# Designing a minibinder for a hemerythrin-like domain-containing protein from Chitinophaga

Target sequence: MLVEHQRLLKACEYLKTQHSTPLTTQERLAYVVKVFQGEMVPHIQKEEYIFEACRGKIPELDFLIGELEAEHLYLSRLYSNLTETTELDKVIDQIVEGLEAHIIKEEEHVYIMIQQYLPDVIDKISW

Starting binder: QSERRRELLKIKQELYSAEFALIEIFLKARNAAPNEKARRIVNKIFKEFKKFFEKIIKELQKLL

The structures here are all modeled, so every effect on binding is a prediction and not a measurement.

## Candidate 1: E24→M

The predicted effect of E24→M on binding is detrimental. E24, on the binder's first helix, packs against target V33. Methionine might seem a natural partner for valine, yet the complex no longer settles into a reliable pose. Perhaps this spot needs the glutamate's polar tip as well as its carbon stem. We keep the starting design.

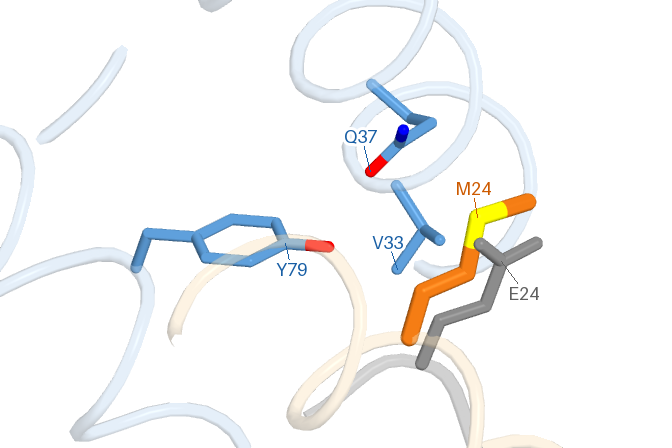
E24→M near target V33, Q37 and Y79, with the old side chain in gray, the new one in orange and target residues in blue. Only one of the repeated predictions is pictured each time, with dashes for its possible hydrogen bonds; only those that persist from model to model count as bonds in the text.

## Candidate 2: E54→S

With E54→S, the binder is expected to bind about as tightly. On the second helix, the glutamate only grazes target R77 and S80, and serine likewise only brushes L73 and R77. Elsewhere, binder Q13 trades its hydrogen bond to target E48 for one to the Q45 backbone, and binder E19 loses its salt bridge to R77. With no net gain, E54 stays.

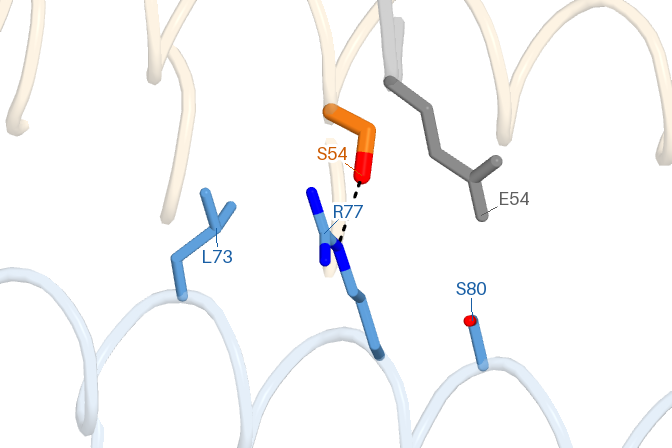
E54→S beside target L73, R77 and S80.

## Candidate 3: R5→L

Predicted binding after R5→L is weaker. Near the start of the first helix, R5 packs on target E52 and forms a salt bridge with it, despite the like charge of target R55 nearby. Leucine leaves the binder's placement uncertain, probably because it cannot reproduce arginine's pairing with that carboxylate. We drop it.

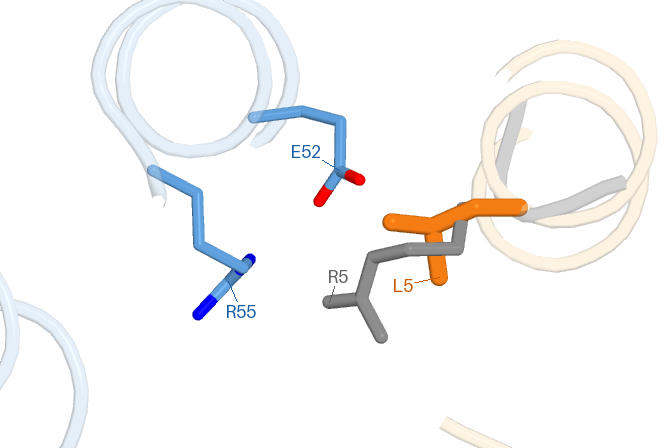
R5→L near target E52 and R55, with the variant laid onto the earlier design's pose.

## Candidate 4: Y16→F

When introduced into this binder, Y16→F improves predicted binding. The tyrosine, midway along the first helix, hardly reaches target L73 and S76, whereas phenylalanine packs against V41, I44 and Q45. Binder E24 also comes to rest on target Q37. Removing the hydroxyl presumably lets the ring settle onto a largely nonpolar patch without burying a polar group. This becomes the running best.

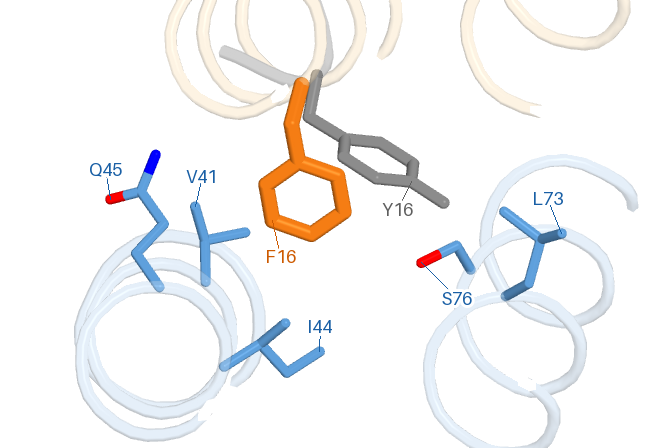
Y16→F among target V41, I44, Q45, L73 and S76.

## Candidate 5: L9→K

For L9→K, the prediction is weakened binding relative to the running best. Binder L9 lies against target E48, Y49 and E52. Those acids might seem to invite a lysine, but the mutant has no dependable docking position. I suspect the site rewards nonpolar packing on the tyrosine ring and glutamate stems more than an added charge. L9 stays.

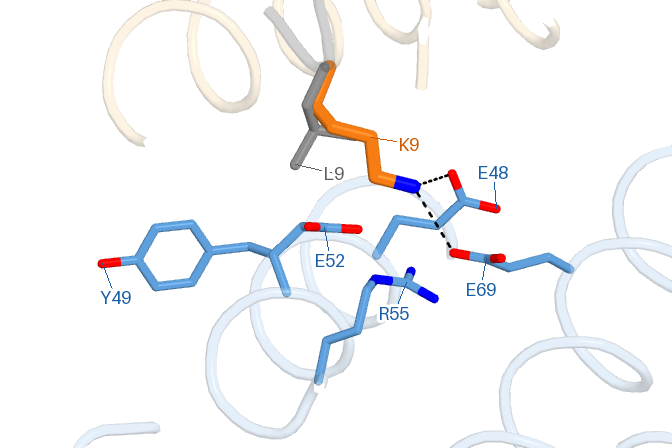
L9→K near target E48, Y49, E52, R55 and E69.

## Candidate 6: L27→F

The computed effect of L27→F on binding is favorable. Toward the end of the first helix, the leucine packs on target L82 and T83. Phenylalanine keeps both and extends to L29 and V33, so the larger ring appears to span a hydrophobic patch across two target helices. We carry it forward alongside F16.

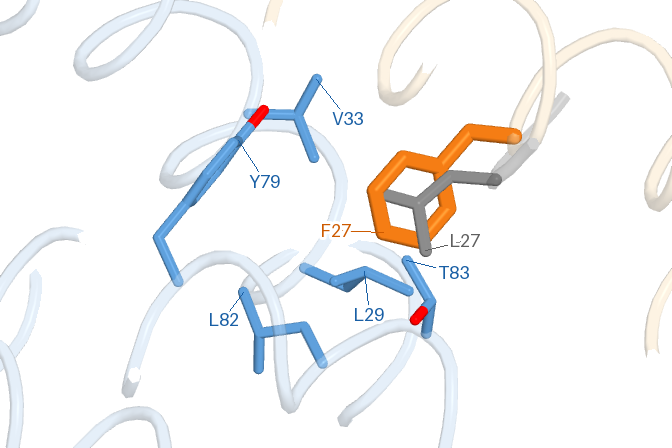
L27→F among target L29, V33, Y79, L82 and T83.

## Candidate 7: I56→G

With I56→G, the binder is expected to bind about as tightly as the running best. Neither residue at this second-helix position makes lasting contact with the target. Glycine generally destabilizes helices, but no cost shows here. There is no benefit either, so I56 remains.

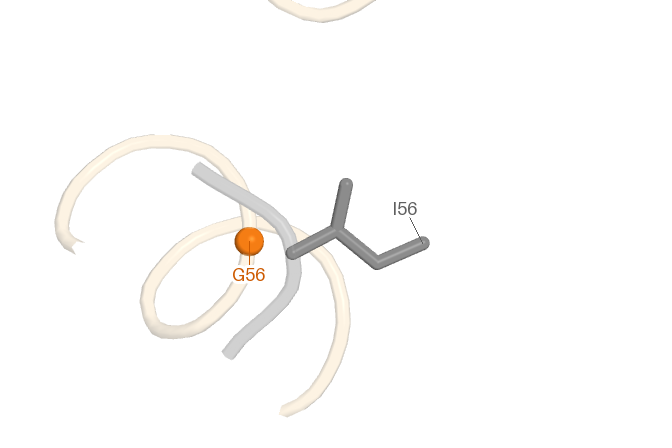
I56→G, with no target residue close enough to draw.

## Candidate 8: I57→F

Binding after I57→F is predicted to be weaker. Both the isoleucine and its replacement on the second helix stay clear of any steady contact with the target, so the contacts do not explain the loss. The running best is unchanged.

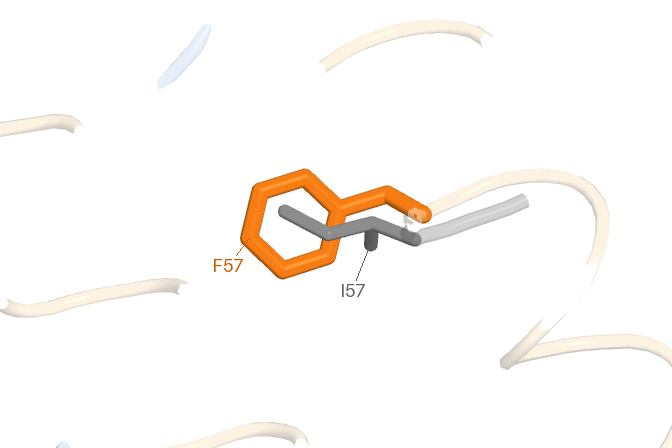
I57→F, with no target residue near enough to show.

## Candidate 9: R5→W

In this binder, R5→W severely impairs predicted binding. Arginine supplies the salt bridge to target E52, and with tryptophan no convincing pose emerges. A bulky neutral ring seems a poor match for the charged surface around target E52 and R55. We keep R5.

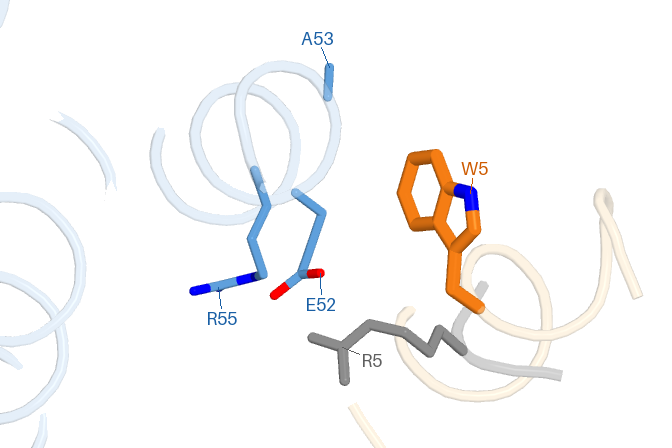
R5→W near target E52, A53 and R55.

## Candidate 10: R5→K

For R5→K, the model calls binding greatly weakened relative to the running best. Lysine preserves the positive charge, yet the well-defined complex, with its salt bridge to target E52, gives way to an uncertain one. Charge alone thus looks insufficient, and arginine's reach and forked hydrogen-bonding tip may be what matter. The mutation is discarded.

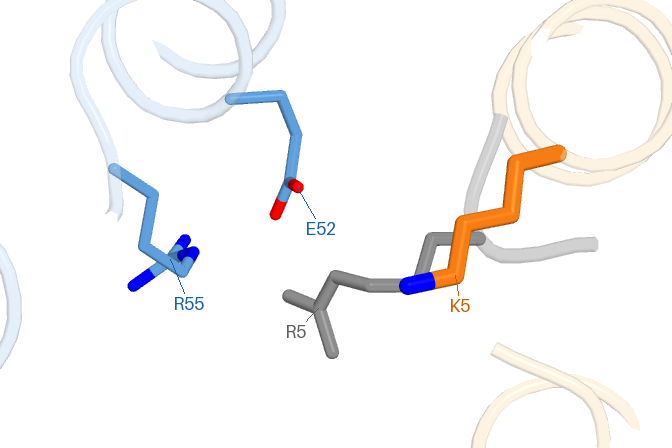
R5→K beside target E52 and R55.

## Candidate 11: R5→N

The modeled effect of R5→N on binding is strongly detrimental. The short, neutral asparagine makes only glancing contact with target E52, and the salt bridge is gone. Together with leucine, tryptophan and lysine, it suggests a specific need for arginine, which we retain.

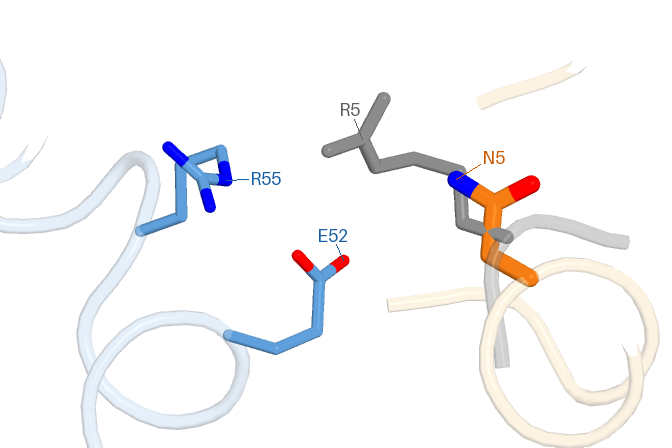
R5→N beside target E52 and R55.

## Candidate 12: E19→L

With E19→L, we expect the binder to hold about as tightly. Binder E19 pairs with target R77 in the starting design but has no persistent partner in the running best, and leucine finds none either. Binder E54 picks up a hydrogen bond to target S80 without shifting the result. E19 stays.

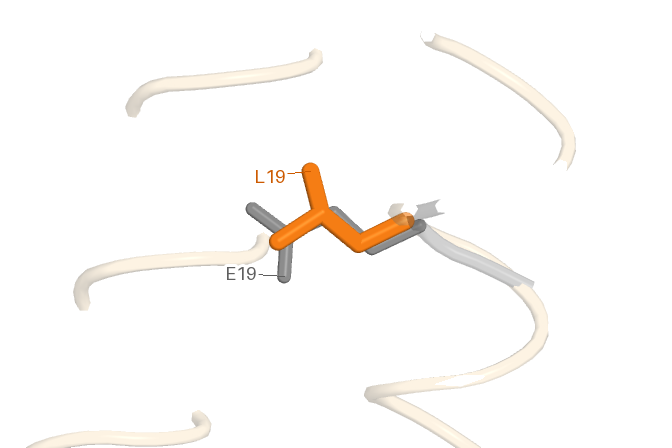
E19→L, with no target residue within drawing range.

## Candidate 13: I23→T

Predicted binding after I23→T is much weaker. I23, on the first helix, packs against target Y79 and S80, and with threonine the binder cannot be placed reliably. Threonine is also β-branched, but smaller and polar, and the likely problem is a hydroxyl where the target favors a nonpolar surface. We leave it behind.

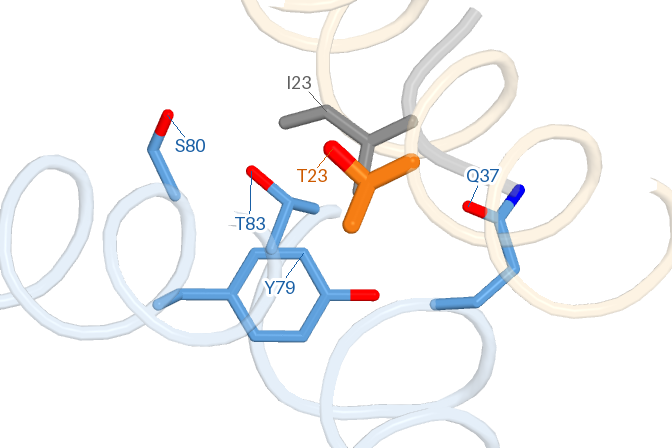
I23→T near target Q37, Y79, S80 and T83.

## Candidate 14: E24→S

Introducing E24→S impairs predicted binding. The glutamate packs on target Q37, while serine scarcely reaches V33 or Q37, and the backbone hydrogen bond between binder F20 and target Q37 is lost too. Since methionine also fares worse, the position seems to need both length and polarity. E24 is kept.

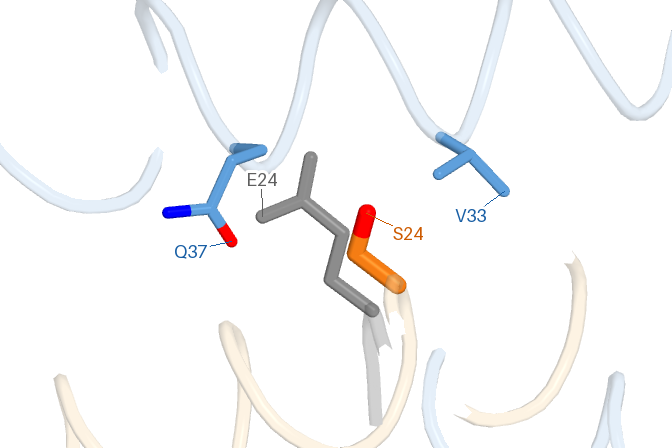
E24→S beside target V33 and Q37.

## Candidate 15: Q13→N + I23→V + I57→F

For Q13→N + I23→V + I57→F, the prediction is improved binding relative to the running best. Binder N13 keeps the packing and backbone hydrogen bonding with target Q45 and adds a bond to that residue's backbone, but gives up the glutamine's contacts with E48 and Y49. V23, nonpolar unlike the earlier threonine, holds target Y79 and S80 and also touches T83. F57 now packs on target L73, which isoleucine does not.

Binder F16 shifts as well, leaving target V41 and Q45 for E48, H72 and L73, and binder S17 loses its hydrogen bond to Q45. No single mutation can take the credit. Because I57→F fares worse alone, its fit may depend on this rearrangement, or the other changes may outweigh its cost. All three go forward.

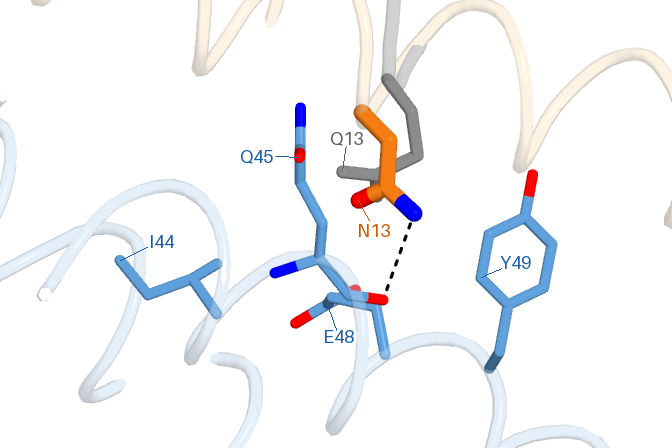
Q13→N near target I44, Q45, E48 and Y49.

## Candidate 16: F26→Y

The predicted effect of F26→Y on binding is favorable. The phenylalanine, late in the first helix, packs on target T83. Tyrosine preserves that packing and adds a hydrogen bond to the T83 backbone. Meanwhile, binder K12 gains packing on target E48, and binder E19 loses a hydrogen bond to target S80. The hydroxyl plausibly helps here, unlike at position 16, because it finds a partner. This becomes the running best.

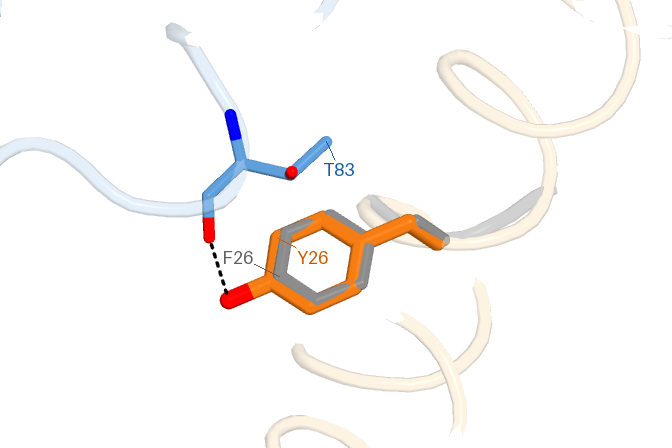
F26→Y beside target T83.

## What this target wants from a binder

The best design overall carries Q13→N + Y16→F + I23→V + F26→Y + L27→F + I57→F. It has a confidently modeled interface and is predicted to bind far better than the starting binder.

Final binder: QSERRRELLKIKNELFSAEFALVEIYFKARNAAPNEKARRIVNKIFKEFKKFFEKIFKELQKLL

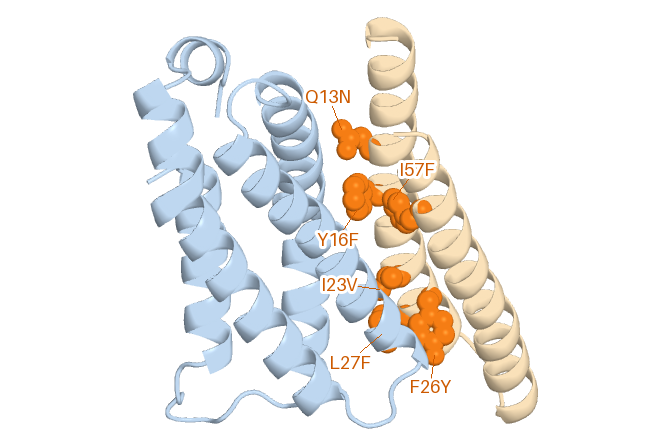
The final complex, with the target in pale blue, the binder in pale orange and the side chains that differ from the start as orange spheres.

The predictions favor a first helix that lays nonpolar side chains along the target's helices. Binder L9 covers target E48, Y49 and E52, while F16 sits among I44, E48, H72, L73 and S76. Binder F20, never varied, packs on target F36, M40, V41, I44, S76 and Y79. A small aliphatic residue at 23 meets target Y79, S80 and T83, and phenylalanine at 27 reaches L29, V33, L82 and T83.

Polar groups are favored where they have suitable partners: arginine at 5 for target E52, glutamate at 24 against V33 and Q37, and tyrosine at 26 for the T83 backbone. The final model also pairs binder K12 with target E48, N13 with Q45 and E19 with R77, though E19 seems dispensable. On the second helix, K50 bridges to target E84 and F57 rests on L73, while the mutations tried at 54 and 56 make little difference.

The predictions argue against replacing binder R5, even with lysine, and against lysine at 9, a hydroxyl at 16 or 23, and methionine or serine at 24. They support F57 only in company with N13 and V23.